Client: The target is the DUF4148 domain-containing protein from Paraburkholderia: MMHPQRVTAAMLLAAAGWSAGAWGQLHSADEAIQSAGRAAHFGSAVCGFTADQVAHYKAKLRASTPEANDFDYQWNYGWTQQERSLLQYQTLRTTNPQAYAERAKGDCNRLRFRIKNTRAAASGGGPETTKP

The starting nanobody is: EVQLVESGGGVVQPGGSLRLSCAASGFTFSEYPMYWYRQAAGIERELIASIWNNYFTNFADSVKGRFTISRDNSENTMYLQMNSLRAEDTGLYYCVKSRSPEGLGFFDSYVWGQGTLVTVSS

A model of the two together, with the target as the first chain:
Amino acid sequence: MMHPQRVTAAMLLAAAGWSAGAWGQLHSADEAIQSAGRAAHFGSAVCGFTADQVAHYKAKLRASTPEANDFDYQWNYGWTQQERSLLQYQTLRTTNPQAYAERAKGDCNRLRFRIKNTRAAASGGGPETTKP
Amino acid sequence: EVQLVESGGGVVQPGGSLRLSCAASGFTFSEYPMYWYRQAAGIERELIASIWNNYFTNFADSVKGRFTISRDNSENTMYLQMNSLRAEDTGLYYCVKSRSPEGLGFFDSYVWGQGTLVTVSS
């Protein structure tokens, strides 16, 4: 059985860490799902998002990414990836509560914007071009 | 080293259209979410549109249905097509890049362009 890390290593042999094709594939459904998992964890931990809000966002993204091989794996991977940044936020909250509040306000505003208005792209999707 | 240069602003009558451009350099454009903000005089900057890794776009309710956003990763350029313009759309329009590909990095300042002025007046 081919190991995922071995496939990744083979893809990296000619480019600075990634082949050109590998970076094009970072726009994939898997990348979008990981990003959503990171965002959901941040929203839950910093922005007061409820479990229902997180579940709704997750369900919306799942419906929009049917091509994902393992949606739950990618989501949980992204969720876990966010932990380092959250530790930094907790440290900032303790050491400089005003700076924490200002940064959290900005980031949570952008996150609420993202979740409220998300239209996850279909596979191979391009920018929206025609609807006013 | 990161540069964002907006263009395409101008004076237009209500109901008119404008297309804004943001030329980006100094980073791998395709890997970063990009944003349009606007600022009317005396008001805080408003997030109006975002475009992620070509997978999704988002709009503020105030512009949804009238504005569209697109990007051409081969030209390192983002666009905002503004249709059915109204007086309340008057303001300085900024192209904005997040510091991280996730748009949720613990630090930092976002990189902002200089802005392009849109004036909607009859």

Consultant: All structures and outcomes here are computed predictions, not binding measurements.

Client: The first trial is W52F, numbering sequentially along the nanobody. What does it do?

Consultant: W52, in CDR2, rests against the target's S35 and R114. Computed binding stays about level, so the start remains the working design. The variant has no reliable pose, which leaves open whether the smaller ring keeps those contacts.

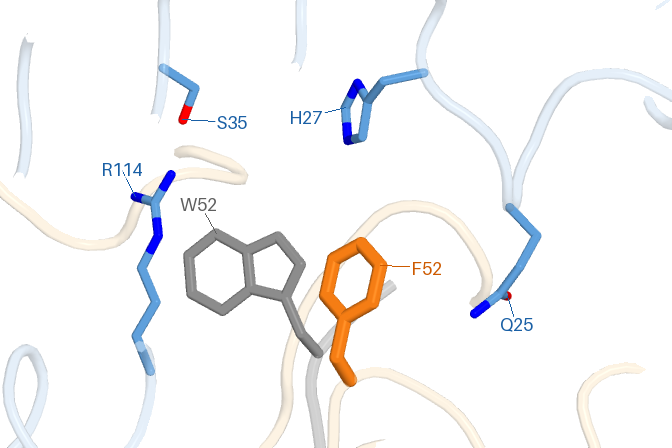
W52F near target S35 and R114, with the old side chain gray, the new one orange and target residues blue. The close-ups each come from a single predicted structure, whose polar contacts are dashed; the text follows the consensus of the predictions, so the two can differ.

Client: What about S30D/E102R/F106R?

Consultant: S30 in CDR1 has no steady contact. In CDR3, E102 forms a salt bridge with target R38, and F106 lies against target Q88, Y89 and L92. The variant is predicted to bind worse and cannot be placed confidently. Arginine could repel R38 or suit the aromatic site poorly, but the trial does not separate these effects.

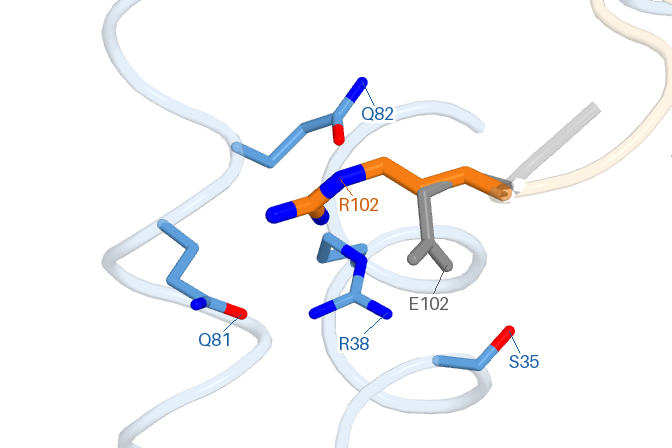
E102R with target S35, R38, Q81 and Q82.

Client: And F59Y on its own?

Consultant: F59 in CDR2 hydrogen-bonds to target N117 through its backbone. The change is predicted to be harmless, without a gain, and is not kept. The pose shifts, the tyrosine grazes target F113, and binder Y55 stops packing against target A121. The added hydroxyl seems to offer little.

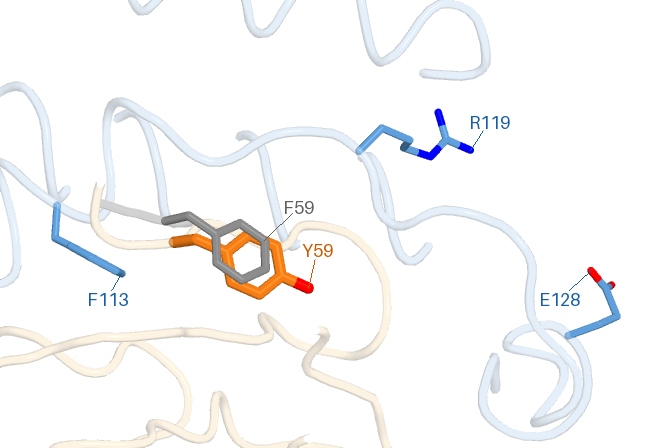
F59Y with target F113, R119 and E128.

Client: Suppose it comes as part of N58D/F59Y/E102D.

Consultant: N58 in CDR2 sits against target F113 and N117 and hydrogen-bonds to the T118 backbone, while F59 and E102 meet target N117 and R38. Computed binding goes down, with no dependable pose. A charge beside the hydrophobic F113 may be costly, though that is only an inference.

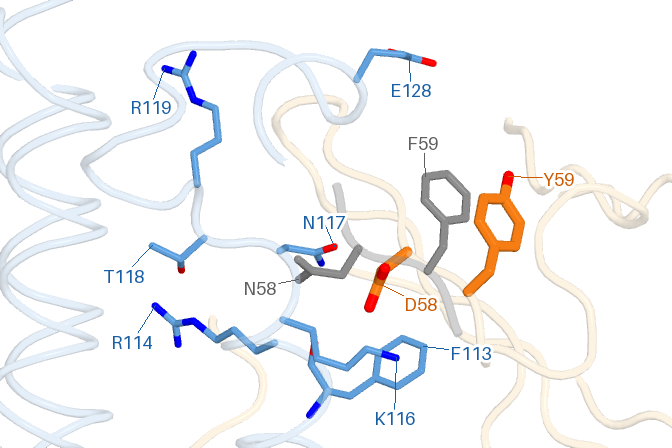
N58D and F59Y near target F113, N117 and T118.

Client: How does N53P/Y55G/Y110R fare?

Consultant: In CDR2, N53 has no stable partner, while Y55 packs and shares a backbone hydrogen bond with target A121. The binder's Y110, in CDR3, lies against and hydrogen-bonds to the target's R110. The set is predicted to weaken binding. Its pose is uncertain, but one arginine facing another is a plausible cause.

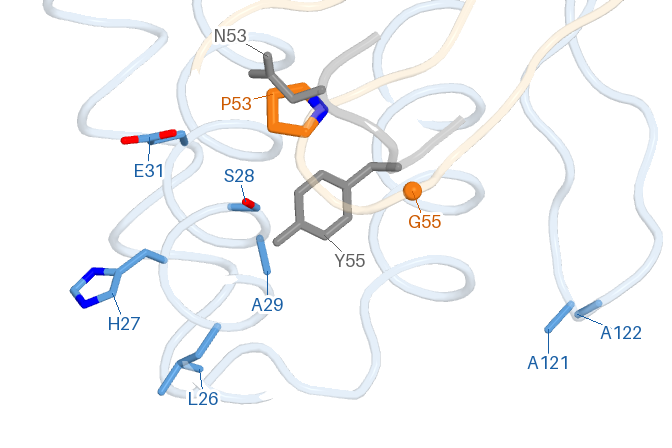
Y55G and N53P near target H27, S28 and A121.

Client: What happens with I51L/N53Y/T57Y, all in CDR2?

Consultant: I51 and N53 make no steady contact, and T57 only brushes target N117 and R119. Predicted binding is about the same, so the working design stands. L51 reaches target P127, Y53 grazes target S35, and Y57 meets target R119, A121, G126 and P127, with a backbone hydrogen bond to R119. Extra contacts with this tail of the target apparently add little.

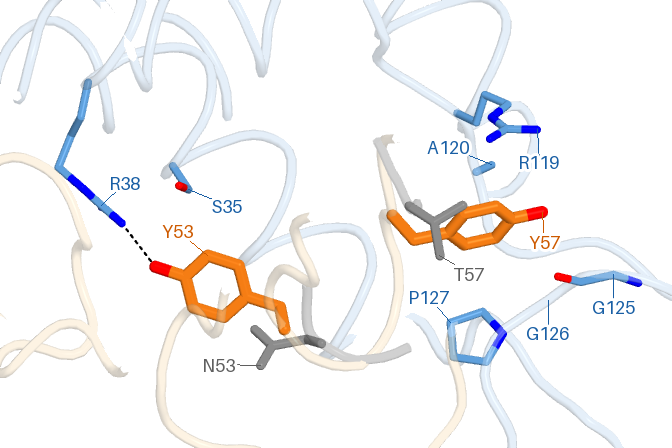
T57Y and N53Y near target S35, R119, G126 and P127.

Client: And F56W/T57V?

Consultant: F56 in CDR2 leans on target R119 and A120, beside the lightly engaged T57. Computed binding holds steady, and the pair is not adopted. In a shifted pose, W56 still meets R119, and V57 skims target N117, T118 and A120. The larger ring seems to fit without gaining anything.

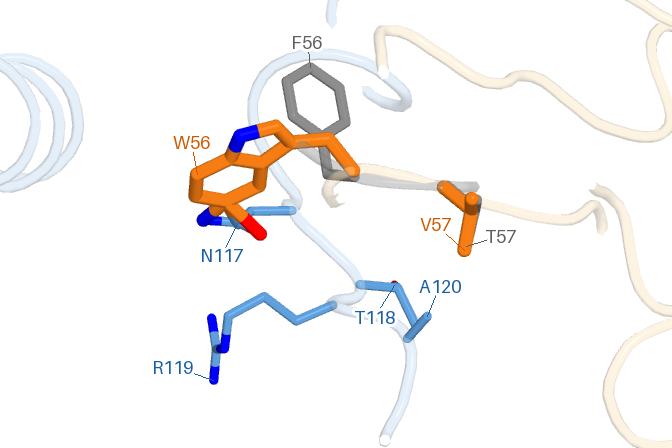
F56W and T57V with target N117, T118, R119 and A120.

Client: What does T57R/N58M/F106L do?

Consultant: It alters T57's light contact, N58's contacts with target F113, N117 and T118, and F106's packing against target Q88, Y89 and L92. Together the changes are predicted to be harmful. No trustworthy pose emerges, so contacts cannot tell us which is responsible.

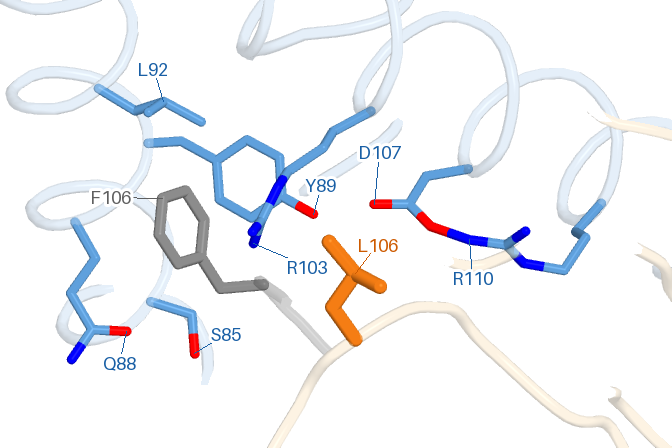
F106L near target Q88, Y89, L92 and R103.

Client: How about F56K alone?

Consultant: This replaces the ring lying against target R119 and A120, and the variant is predicted to bind more weakly. Its placement is unresolved. Since tryptophan is tolerated alongside T57V, the site may prefer an aromatic surface, or may disfavor a positive charge near R119.

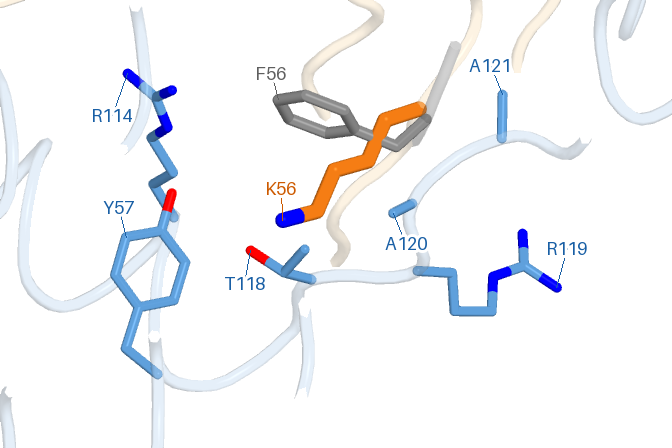
F56K near target R114, R119 and A120.

Client: What if Y55G/Y110R comes without N53P?

Consultant: Binder Y55 again gives up the ring that meets target A121, and binder Y110 the ring that meets target R110. Computed binding goes down, and the pose is again uncertain. The proline is therefore not needed for a loss, although these two changes remain entangled.

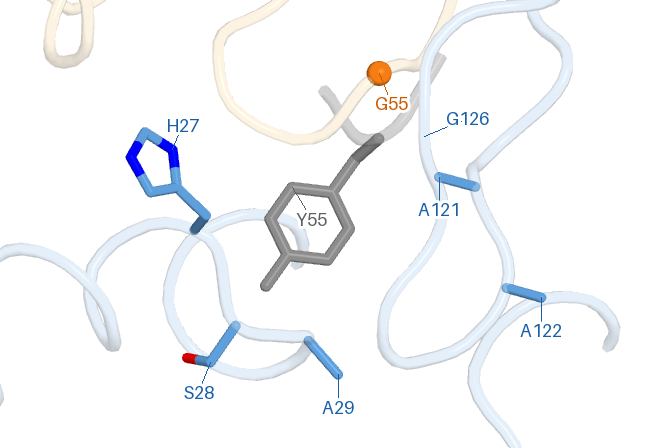
Y55G near target H27, A121 and A122.

Client: And F106L by itself?

Consultant: F106 is the ring against target Q88, Y89 and L92. Leucine is predicted to be harmless, but is not carried forward. There is no reliable pose to inspect, though a smaller hydrophobic group may suffice. The predicted loss with T57R/N58M/F106L thus probably involves its CDR2 changes.

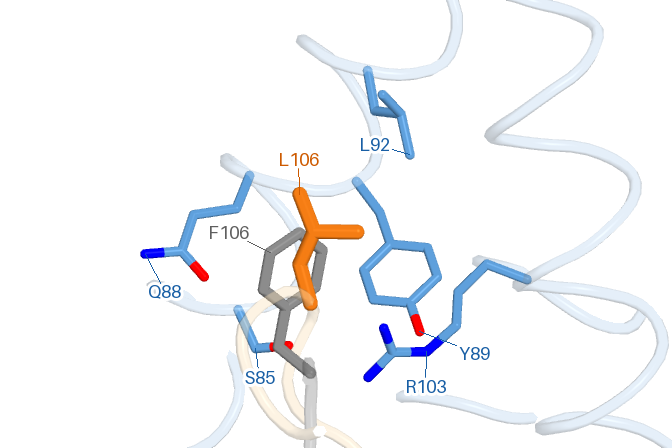
F106L with target S85, Q88, Y89, L92 and R103.

Client: What comes of E31K/N53S?

Consultant: The binder's E31, in CDR1, just reaches target H27, and N53 has no regular partner. Computed binding is essentially unchanged, so the start is still the working design. Neither new residue makes a steady contact, and binder Y55 loses its packing against target A121 at no evident cost.

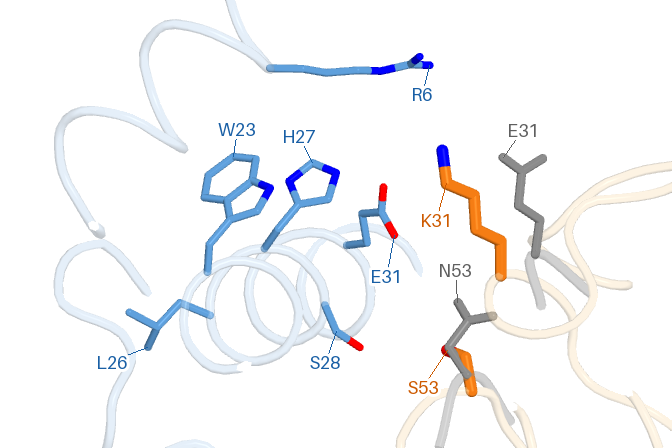
N53S and E31K near target L26, H27 and S28.

Client: What about F107H?

Consultant: F107 in CDR3 makes only glancing contact with target R103. The variant is predicted to bind better and becomes the working design. H107 hydrogen-bonds to target Q88, which phenylalanine's ring cannot do. The pose shifts, and binder R99 gains a salt bridge with target D107. These polar pairings may outweigh the lost packing of binder Y55 and the like charges brought together: binder R99 with target R103, and binder K64 with target K116.

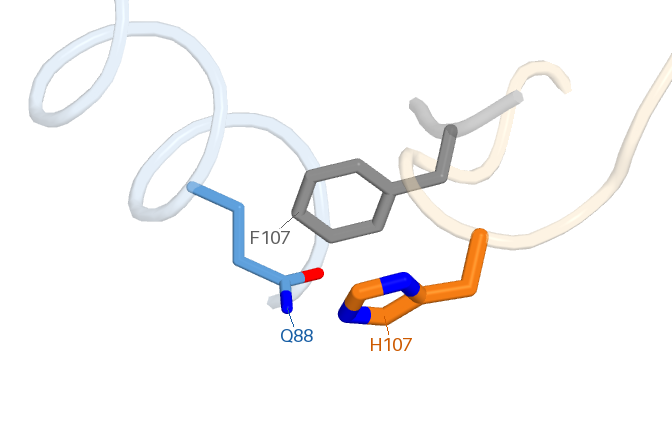
F107H with target Q88.

Client: From there, what does R99N do?

Consultant: R99 in CDR3 pairs with target D107 but sits close to the target's positive R103 and R110. The change is predicted to weaken binding. N99 has no steady contact, and the pose moves. Binder L104, G105 and D108 gain contacts, while T57 loses a backbone hydrogen bond and F106 some packing. The salt bridge seems worth more than relief from repulsion.

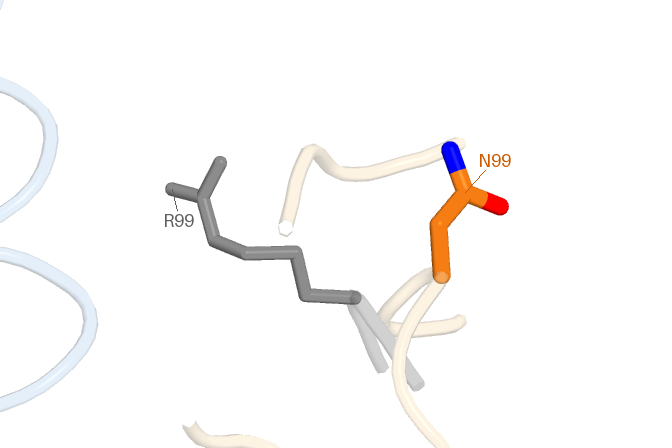
R99N, with no target residue close enough to be drawn.

Client: And T57M/E102Y/F106Y?

Consultant: In the working design, T57's backbone hydrogen-bonds to target N117, and E102 rests on target R38. F106 contacts target S85, Q88, Y89, L92 and R103, with a backbone hydrogen bond to R103. The variant is predicted to bind worse and has no settled pose. Removing the acid near R38 or adding a hydroxyl at 106 could matter, but neither is isolated.

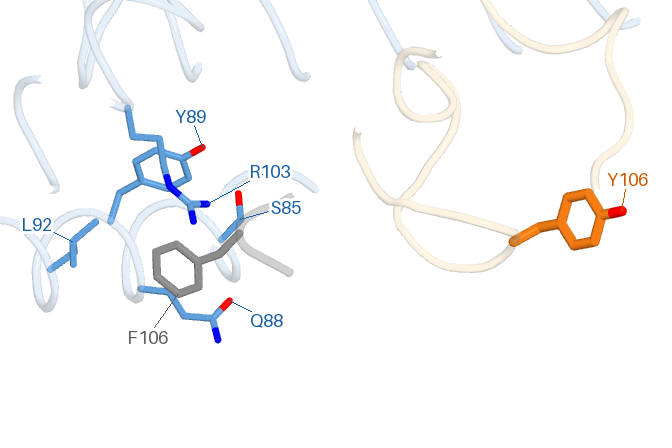
F106Y with target S85, Q88, Y89, L92 and R103.

Client: How does N58P/E102D turn out?

Consultant: N58 now lies against target F113, K116 and N117, and E102 touches target R38 without a salt bridge. Computed binding goes up sharply, and both changes join the working design. In a shifted pose, P58 sits against F113 and N117, and D102 forms a salt bridge with R38. Binder F56 and L104 gain packing against target R114 and R38, respectively. Binder K64 moves clear of K116, and T57 loses its hydrogen bond. Proline may offer F113 a rigid, nonpolar surface while the shorter acid meets R38 more neatly, but the credit belongs to the pair.

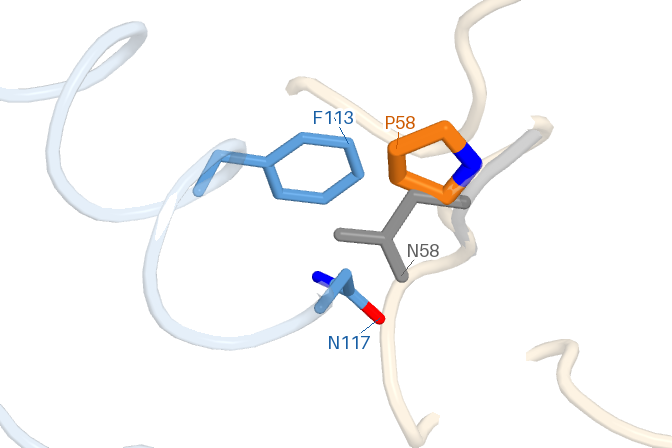
N58P with target F113 and N117.

Client: What about Y55G/F59Y/Y110L?

Consultant: By now Y55 only brushes target S19, and F59 skims target F113 and N117. Binder Y110 still packs against and hydrogen-bonds to target R110. The variant is predicted to bind more tightly and becomes the working design. G55 grazes target K131, Y59 keeps the light contacts, and L110 retains the packing without the hydrogen bond.

As the pose shifts, binder F56 trades target R114 for P127, R99 settles against target R103, and D102 gains a backbone hydrogen bond to R114. Binder L104 loses target R38 and Q82. No single change can be credited. Still, the contrast with Y55G/Y110R suggests that arginine is the liability there, though the surrounding design also differs.

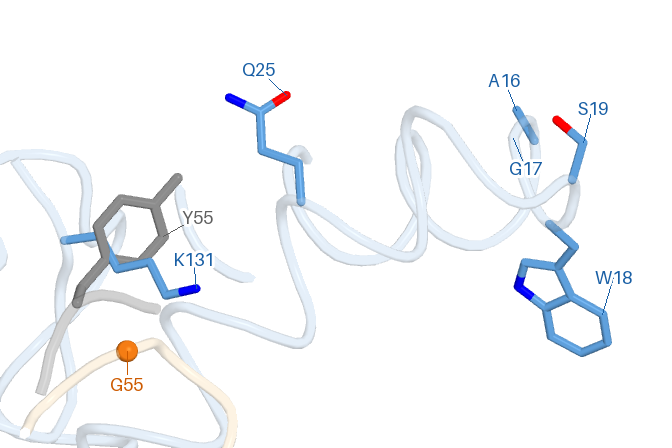
Y55G near target S19, Q25 and K131.

Client: And P58D?

Consultant: P58 rests against target F113 and N117. With aspartate, the design is predicted to bind far more weakly and loses its reliable pose, so proline stays. A carboxylate probably pays to shed water beside F113, and any rigidity from proline is gone. This fits the predicted loss with N58D/F59Y/E102D.

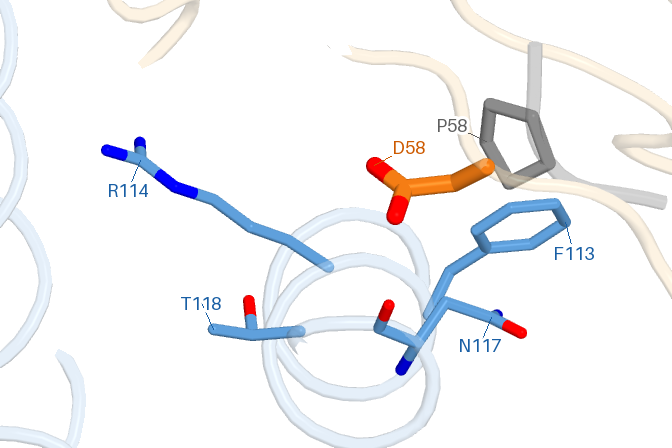
P58D with target F113, R114, N117 and T118.

Client: Which design comes out best overall?

Consultant: The one carrying Y55G/N58P/F59Y/E102D/F107H/Y110L. It is predicted to bind far better than the start, with a confidently modelled interface. Its sequence is: EVQLVESGGGVVQPGGSLRLSCAASGFTFSEYPMYWYRQAAGIERELIASIWNNGFTPYADSVKGRFTISRDNSENTMYLQMNSLRAEDTGLYYCVKSRSPDGLGFHDSLVWGQGTLVTVSS

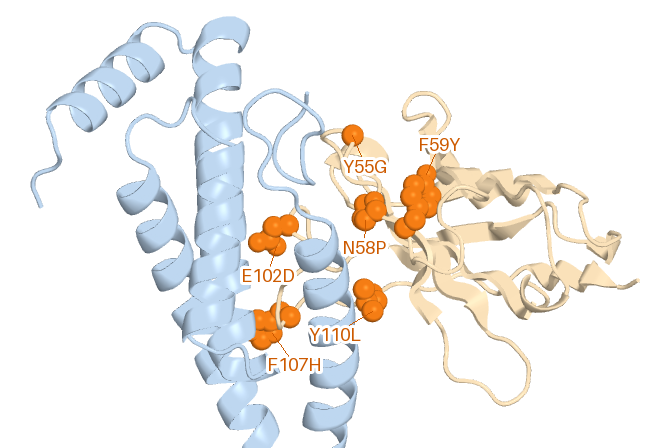
The final complex, with the target pale blue, the binder pale orange and side chains that differ from the start as orange spheres.

Client: So what does this target want from a binder?

Consultant: The predictions favor matching the charges on its largely helical, positive surface. Binder D102, E44 and D61 pair with target R38, K105 and K116, respectively, while binder R99 reaches the acidic target D107. They also favor a hydrogen-bonding ring at binder 107, where histidine meets target Q88.

For packing, they favor proline at binder 58 against target F113 and N117, an aromatic ring at 56, and a hydrophobic group at 106 against target Q88, Y89 and L92. Target R110 is surrounded by uncharged binder residues: Y35, Y37, L47 and L110. Of the residues named here, Y35, Y37, E44, L47 and D61 are never varied, so their roles rest on modelled contacts alone.

The predictions argue against aspartate at binder 58, lysine at 56 and giving up R99's salt bridge, and less certainly against arginine at 102 or 110. Simply adding contacts with the target's tail brings no predicted gain.